The target was a zinc finger protein, or possibly one domain of it: MSEIVVYELDRPGAARSPAASSAGPASGAERRVRKVHAAPAAPGSRTTTGPRTLCGKDTFAMETAGWKPSEHPGAPWYPEEHASVVCPDCDAVMET

The starting antibody Fv, numbered sequentially along each chain, was: VH: EVQLQQSGAELVKPGASVKLSCKASGYTFTDYLMHWVKQRPGQGLEWIGLIWTGFGEPYYNEKFKTRATLTVDKSSSTAYMQLSSLTSEDSAVYYCARTEPGSLYLDMDVWGTGTTVTVSS VL: QIVLTQSPALMAASPGEKVTITCSVSSSVDTSFFHWYQQKSETSPKPWIYGTSNLASGVPIRFSGSGSGTSYSLTISSLEAEDAATYYCQQIYSPRSTFGGGTKLEIK

The two are predicted to dock like this:
């Protein structure tokens, strides 16, 4: 199915792409993943998320992880380094 | 080259409706949200709402929710805003502007050329 | 419900002067979601400063932005004639976007 992983960050909606930019906003604060969600991907896109997570949260300010569960058969639907912060409601939907 | 080309000026009567267009080129239309912004002559910018172009799902400023309708035609990479029950308060320049969802900043990085709407009796 | 208040609404300054424009926000906002736009007469707004302090492409280095919480500013270290414009602050409180009322900057 066409889902994509999105991150709710410690700082609301604030995250940098690790590949694109070394220049962030001031303060240099570390951005930690607070919660991992799944959302529908935009049709034909590997990176663009839909408006809401499977649990109903607004994705507008969430960071797109660049991780599609369909591309990782046999693994959890989420990156394993974030297993402790997986949204339980999204997990329930993804368990199909 | 990324561009948002807006439709030409509109002269309309009070009580009528107008449908404005914003045609995107130079990028994948469904990868970006589209905003609409109003600017009355000599005044500031007022956000009307946005639409998730890949899903056709709008979100409105409550002030405009009952009269504005945001839609898209993905096949032509065009966003539309229809504004109904026009009054003289609706005489303004209307801009479309895009935002990359899931980005760090969510700024409006490209703006359209603007469409002037004049409501006159 | 968030209100952005720009100060001053109108100002004039001479070439070479340091200019500071302020934007107060009614509630604290993430600095990554605070932006400035420049608009010259009869043109569309242009991205100018994004994420509080990052200059958009092509913006002269005499411009800078700063701020946190409820208080933000745009500074021009040495005013030039082409800087005459109206400057708008913007904040985003997901997904709602709100603009300040603008600061019109004139030369002389």
């Amino acid at each position: 199915m066409s889902e994509i992983v999105v991150y709710e960050l410690d700082r609301p909606g604030a995250a940098r792409s690790p590949a694109a930019s070394s220049a962030g906003p001031a303060s240099g604060a570390e951005r930690r993943v607070r919660k991992v969600h799944a959302a529908p991907a935009a049709p034909g896109s590997r990176t663009t998320t839909g408006p809401r997570t499977l649990c109903g949260k607004d994705t507008f300010a969430m960071e797109t992880a660049g991780w599609k569960p369909s591309e990782h058969p046999g693994a959890p639907w989420y990156p394993e380094e974030h297993a402790s912060v997986v949204c339980p409601d999204c997990d329930a939907v993804m368990e199909t | 080259e990324v561009q948002l080309q807006q439709s030409g000026a509109e002269l309309v009567k009070p009580g009528a409706s107008v449908k404005l267009s914003c045609k995107a080129s130079g990028y994948t239309f469904t990868d970006y949200l589209m905003h609409w912004v109003k600017q009355r002559p000599g005044q500031g910018l007022e956000w009307i709402g946005l639409i998730w172009t890949g899903f056709g799902e709008p979100y409105y400023n409550e002030k405009f929710k009952t009269r504005a309708t945001l839609t898209v035609d993905k096949s032509s990479s065009t966003a539309y805003m229809q504004l109904s029950s026009l009054t003289s308060e609706d005489s303004a320049v209307y801009y479309c502007a895009r935002t990359e969802p899931g980005s760090l900043y969510l700024d409006m990085d490209v703006w359209g050329t603007g469409t002037t709407v004049t409501v006159s009796s | 419900q968030i209100v952005l208040t720009q100060s001053p609404a109108l100002m004039a300054a001479s070439p070479g002067e340091k200019v500071t424009i302020t934007c107060s926000v009614s509630s604290s906002v993430d600095t990554s979601f605070f932006h400035w736009y420049q608009q010259k007469s009869e043109t569309s707004p242009k991205p100018w400063i994004y994420g509080t302090s990052n200059l958009a492409s092509g913006v002269p280095i005499r411009f800078s932005g700063s701020g946190s919480g409820t208080s933000y500013s745009l500074t021009i270290s040495s005013l030039e004639a082409e800087d005459a414009a109206t400057y708008y602050c913007q904040q985003i409180y997901s997904p709602r976007s709100t603009f300040g009322g603008g600061t019109k900057l004139e030369i002389k």

All structures and binding effects described here were computed, so each is a prediction and none a measurement.

## Step 1: Heavy 103 and light 95

With glutamine in place of heavy Ser103 and serine in place of light Pro95, the antibody was a stronger predicted binder. Heavy 103, in CDR-H3, made no lasting contact either way, while light 95, in CDR-L3, still rested against target Phe60. The pose shifted and some contacts were lost, leaving the gain unexplained. Both changes were kept.

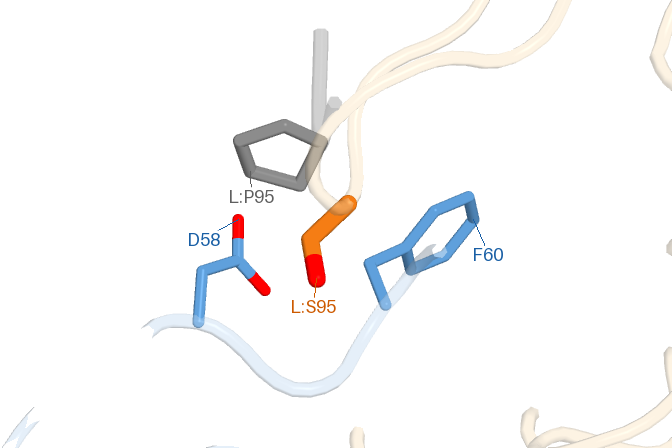
Serine (orange) in place of light Pro95 (gray), with target Asp58 and Phe60 (blue). Here and below, any dashes link polar atoms that lie close in one sampled model; a bond that most other predictions lack is treated as absent in the text.

## Step 2: Heavy 102

The binder was given isoleucine in place of heavy Gly102, and its predicted grip loosened sharply. The glycine had formed a backbone-to-backbone hydrogen bond with target Thr64, but the variant could not be placed reliably. A branched side chain may not have fitted CDR-H3 as the loop then stood. Glycine stayed.

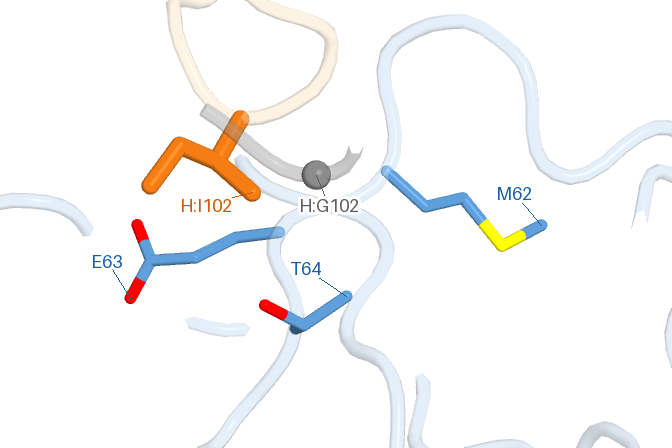
Isoleucine in place of heavy Gly102, with target Met62, Glu63 and Thr64.

## Step 3: Heavy 31 and 54

Asparagine in place of heavy Asp31, with methionine in place of heavy Gly54, was expected to lower affinity. In CDR-H1, the aspartate had hydrogen-bonded to target Ser45 and Thr48, which asparagine only grazed. In CDR-H2, methionine reached target Ala42, but neighboring heavy Phe55 lost Ala41 and Ala42. Either weaker hydrogen bonding or crowding could have been responsible, and neither change was kept.

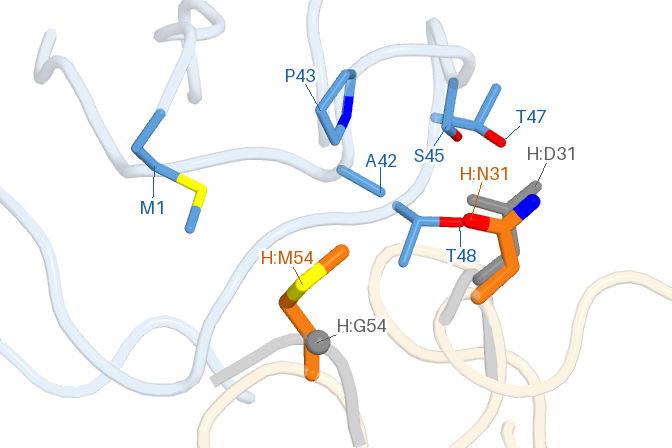
Asparagine in place of heavy Asp31 and methionine in place of heavy Gly54, with target Ala42, Ser45 and Thr48.

## Step 4: Light 95

With valine in place of light Ser95, the modeled grip loosened greatly. Valine still touched target Phe60, but the pose shifted. Despite new contacts elsewhere, light Ser94 lost its hydrogen bond to target Asp58, and heavy Phe55 left target Pro40. Branching close to the backbone may have distorted CDR-L3, so serine remained.

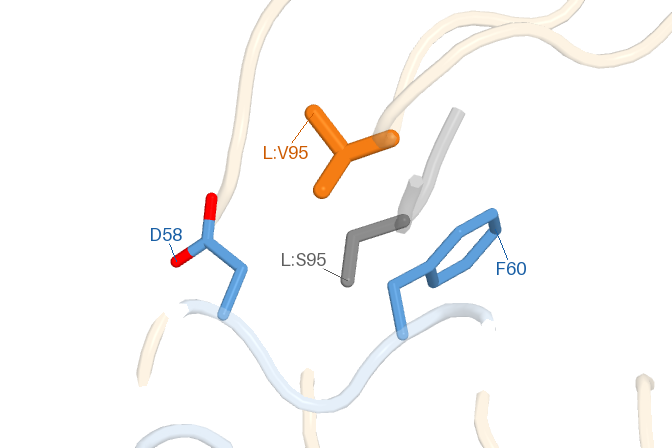
Valine in place of light Ser95, with target Asp58 and Phe60.

## Step 5: Heavy 102 and 106

Isoleucine in place of heavy Gly102, together with serine in place of heavy Leu106, stabilized the predicted complex. Isoleucine lay against target Phe60, and its backbone bonded to target Ala61 instead of Thr64. Serine gave up the leucine's contact with Phe60, and in the shifted pose light Phe33 and Tyr93 took over that ring from light Ile92 and Ser95.

The same isoleucine had fared badly alone in step 2, so shrinking heavy 106 probably made room for it. The pair entered the best design so far.

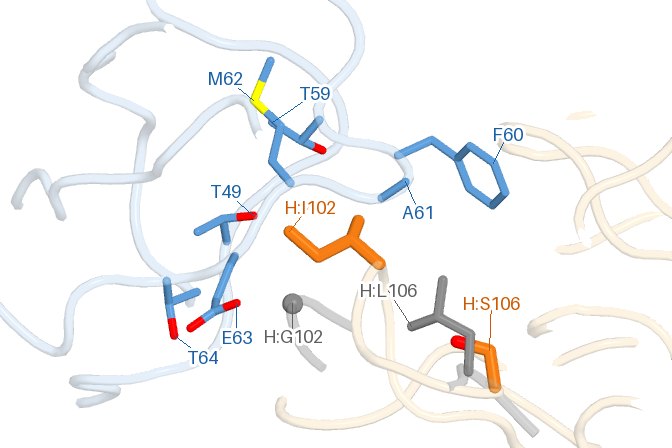
Isoleucine in place of heavy Gly102 and serine in place of heavy Leu106, with target Phe60, Ala61 and Thr64.

## Step 6: Light 33 and 52

The variant with leucine in place of light Phe33 and phenylalanine in place of light Thr52 was a weaker predicted binder. In CDR-L1, Phe33 had covered target Phe60 and Ala61, whereas leucine reached only Ala61. Light 52, in CDR-L2, formed no stable contact before or after. The pose shifted, and Phe60 exchanged light Tyr93 and heavy Ile102 for heavy Leu33 and Trp52. Losing ring-to-ring contact was a plausible cost, and both changes were dropped.

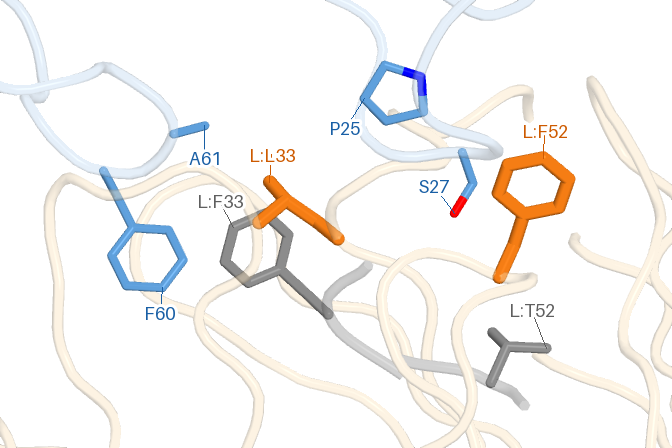
Leucine in place of light Phe33 and phenylalanine in place of light Thr52, with target Phe60 and Ala61.

## Step 7: Light 93 and 95

The binder received threonine in place of both light Tyr93 and light Ser95, and its computed grip became much looser. The tyrosine had leaned on target Phe60, while the serine only brushed target Pro51. No dependable arrangement emerged for the variant. The missing ring could have mattered, as could branching like the valine's in step 4. Neither change was retained.

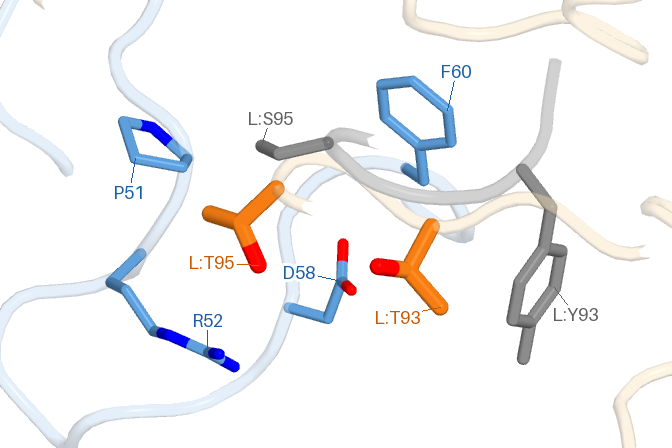
Threonine in place of light Tyr93 and Ser95, with target Pro51, Asp58 and Phe60.

## Step 8: Heavy 52 and light 95

Tyrosine in place of heavy Trp52, with proline in place of light Ser95, was expected to lower affinity severely. The CDR-H2 tryptophan had spanned target Thr49, Gly50 and Pro51, far more than the serine touched. The variant's position on the target was uncertain, the two effects could not be separated here, and both changes were discarded.

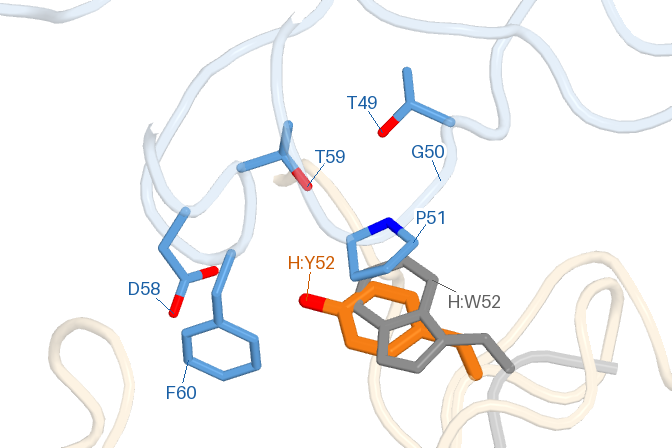
Tyrosine in place of heavy Trp52, with target Thr49, Gly50 and Pro51.

## Step 9: Light 33

With tyrosine in place of light Phe33, the predicted grip loosened drastically. The contacts with target Phe60 and Ala61 gave way to an unresolved binding mode. Tyrosine adds only a hydroxyl, which suggested a snug, nonpolar site with no partner for that group. Phenylalanine stayed.

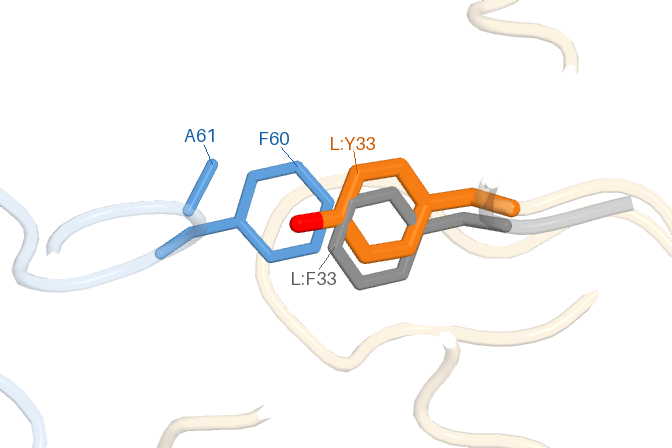
Tyrosine in place of light Phe33, laid onto the earlier design's pose, with target Phe60 and Ala61.

## Step 10: Heavy 52

Tyrosine in place of heavy Trp52, this time alone, strongly destabilized the modeled complex. Again no reliable placement emerged, so this change was enough to account for step 8. Glycine leaves the backbone exposed, and the flat target stretch from Thr49 to Pro51 probably suited the broader tryptophan ring, which was retained.

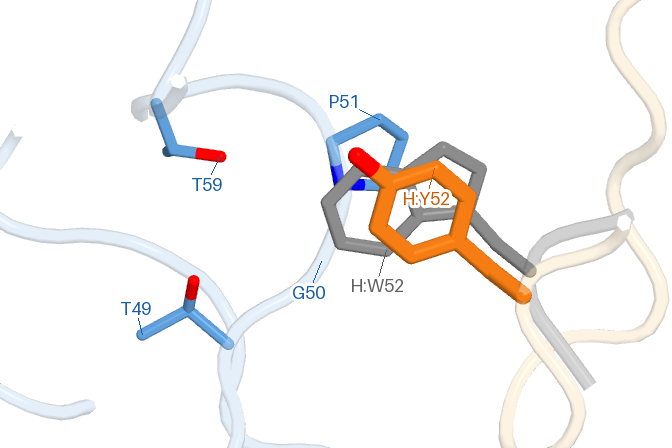
Tyrosine in place of heavy Trp52, with target Thr49, Gly50 and Pro51.

## Step 11: Heavy 100

With arginine in place of heavy Glu100, the antibody was a stronger predicted binder. Neither residue held a lasting target contact from this CDR-H3 position, so the contacts did not explain the gain. Reversing the charge may have altered loop shape or longer-range electrostatics. Arginine was carried forward.

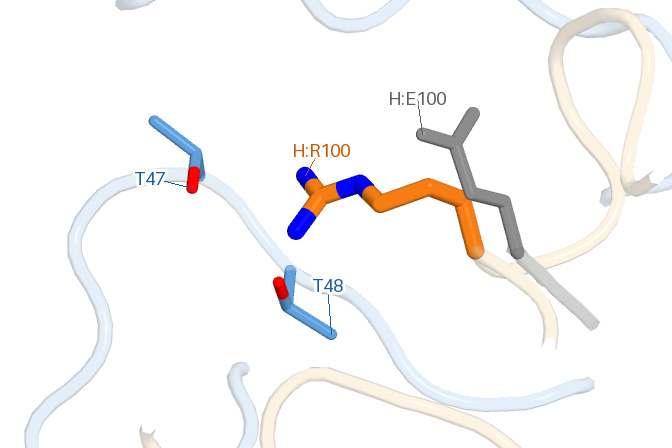
Arginine in place of heavy Glu100, with target Thr47 and Thr48.

## Step 12: Heavy 59 and light 93

The binder was altered by asparagine in place of heavy Tyr59 and glutamate in place of light Tyr93, and its predicted grip slackened greatly. Heavy Tyr59, in CDR-H2, had touched target Pro51 and hydrogen-bonded to Arg52; the shorter asparagine did neither. The antibody took a different pose, with the glutamate away from target Phe60 and just skimming Pro43 and Gly44. A charge was probably a poor substitute for a ring beside Phe60, though either loss could have mattered. Both tyrosines stayed.

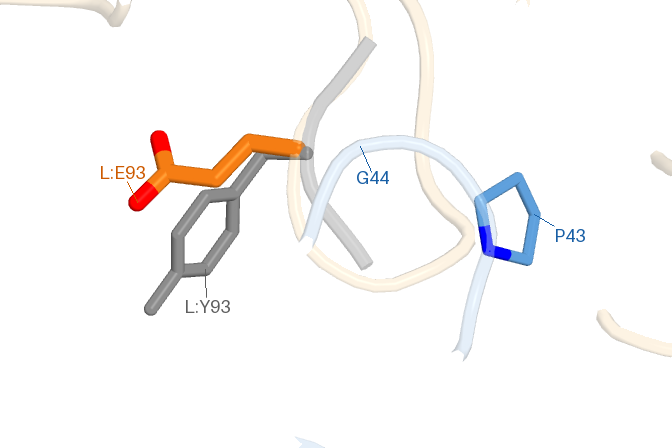
Glutamate in place of light Tyr93, with the old binder laid onto the new pose, beside target Pro43 and Gly44.

## Step 13: Heavy 57

Tryptophan in place of heavy Glu57 was expected to reduce affinity sharply. The CDR-H2 glutamate had formed a salt bridge with target Arg52, which a bulky, neutral ring could not reproduce. The variant had no trustworthy pose, and glutamate remained.

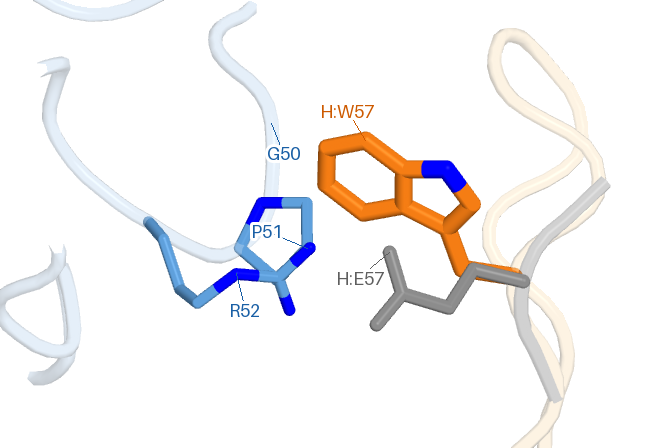
Tryptophan in place of heavy Glu57, laid onto the earlier design's pose, with target Gly50, Pro51 and Arg52.

## Step 14: Heavy 55 and 57

With tryptophan in place of heavy Phe55 and methionine in place of heavy Glu57, the computed grip loosened greatly. Tryptophan kept most of the phenylalanine's contacts, trading target Ala41 for Pro51. Methionine touched Pro51 but lost the salt bridge to target Arg52, and as the pose shifted, heavy Tyr59 also lost its bond to that arginine. Together with step 13, this pointed to the missing charge, although the larger ring may have contributed. Neither change was kept.

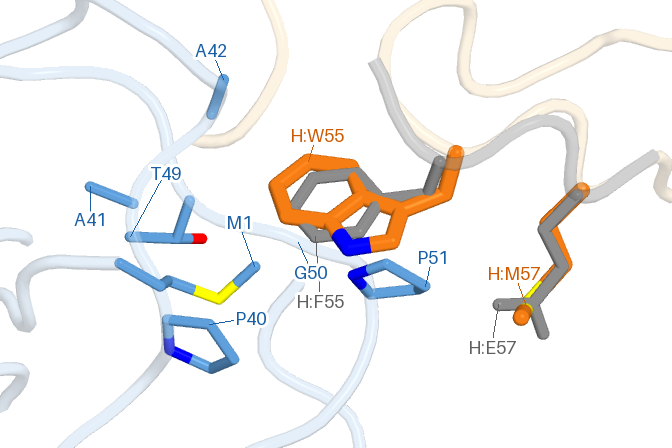
Tryptophan in place of heavy Phe55 and methionine in place of heavy Glu57, with target Pro40, Ala41, Ala42 and Pro51.

## Step 15: Heavy 107

Tyrosine in place of heavy Asp107 stabilized the predicted complex. Neither residue engaged the target directly, but the pose shifted. Heavy Thr30 gained a hydrogen bond to the backbone of target Pro43, heavy Arg100 gained one to target Thr47, and heavy Ile102 left target Phe60 and reached Val6. Hydrogen bonds from heavy Asp31 to target Thr48 and heavy Gln103 to target Thr49 were lost. The benefit was probably indirect, through the shape of CDR-H3, and tyrosine joined the best design so far.

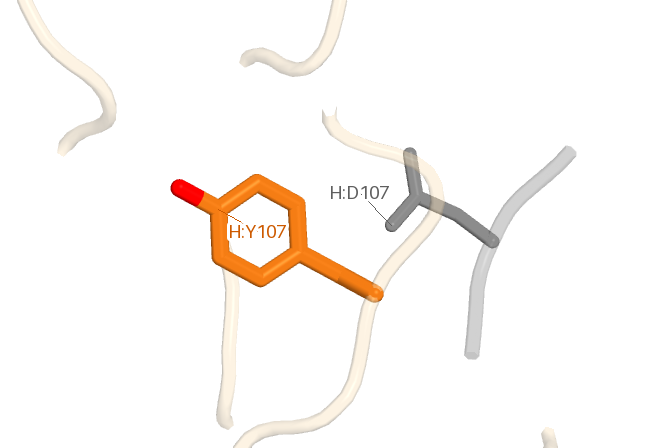
Tyrosine in place of heavy Asp107, with no target residue close enough to be drawn.

## Step 16: Heavy 55

The variant with serine in place of heavy Phe55 was a much weaker predicted binder. The ring had nestled among target Pro40, Ala41, Ala42, Thr49 and Gly50, whereas serine only grazed Pro51. These small target residues apparently needed a large nonpolar partner to cover them, and phenylalanine stayed.

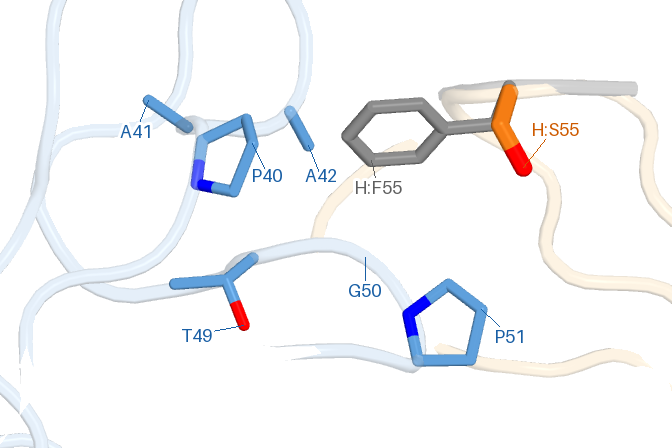
Serine in place of heavy Phe55, with target Pro40, Ala41, Ala42, Thr49 and Gly50.

## Step 17: Heavy 59 and light 33

The binder was given asparagine in place of both heavy Tyr59 and light Phe33, and its modeled grip loosened sharply. Heavy 59 again lost its hydrogen bond to target Arg52. Light 33 lost target Ala61 and scarcely reached Phe60, while heavy Arg100 no longer bonded to target Thr47. The small amides probably lacked both reach and nonpolar surface, and neither was retained.

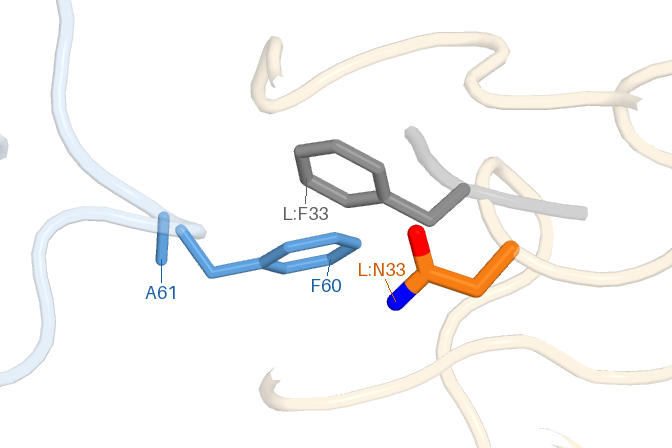
Asparagine in place of light Phe33, with target Phe60 and Ala61.

## What the target favored

The best design overall came from step 15 and was predicted to bind far better than the start. It carried heavy Arg100, Ile102, Gln103, Ser106 and Tyr107, plus light Ser95: VH: EVQLQQSGAELVKPGASVKLSCKASGYTFTDYLMHWVKQRPGQGLEWIGLIWTGFGEPYYNEKFKTRATLTVDKSSSTAYMQLSSLTSEDSAVYYCARTRPIQLYSYMDVWGTGTTVTVSS VL: QIVLTQSPALMAASPGEKVTITCSVSSSVDTSFFHWYQQKSETSPKPWIYGTSNLASGVPIRFSGSGSGTSYSLTISSLEAEDAATYYCQQIYSSRSTFGGGTKLEIK

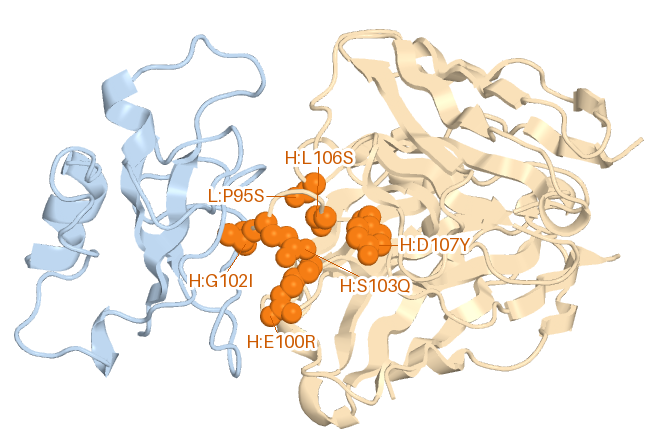
The final complex, with the target pale blue, the binder pale orange and side chains that differ from the start as orange spheres.

The predictions favored aromatic cover for two target patches. Heavy Trp52 and Phe55 covered Pro40 to Ala42 and Thr49 to Pro51, while light Phe33 and Tyr93 met Phe60. Around them, polar groups had specific partners: heavy Glu57 and Tyr59 held target Arg52, heavy Asp31 bonded to target Ser45 and Thr48, light Asp30 and Ser32 met target Arg31, and light Ser94 bonded to target Asp58.

In CDR-H3, the models favored nonpolar side chains at heavy 102 and 104, reaching target Val6 and Leu9, with backbone bonds to target Met62 through Thr64. Arginine was preferred at heavy 100 and tyrosine at heavy 107, and isoleucine at heavy 102 helped only alongside the small serine at heavy 106.

The predictions argued against removing the negative charge at heavy 57, placing a branched residue at light 95, or shrinking the contacting rings. Even a conservative swap to tyrosine at heavy 52 or light 33 was expected to cost a great deal of affinity.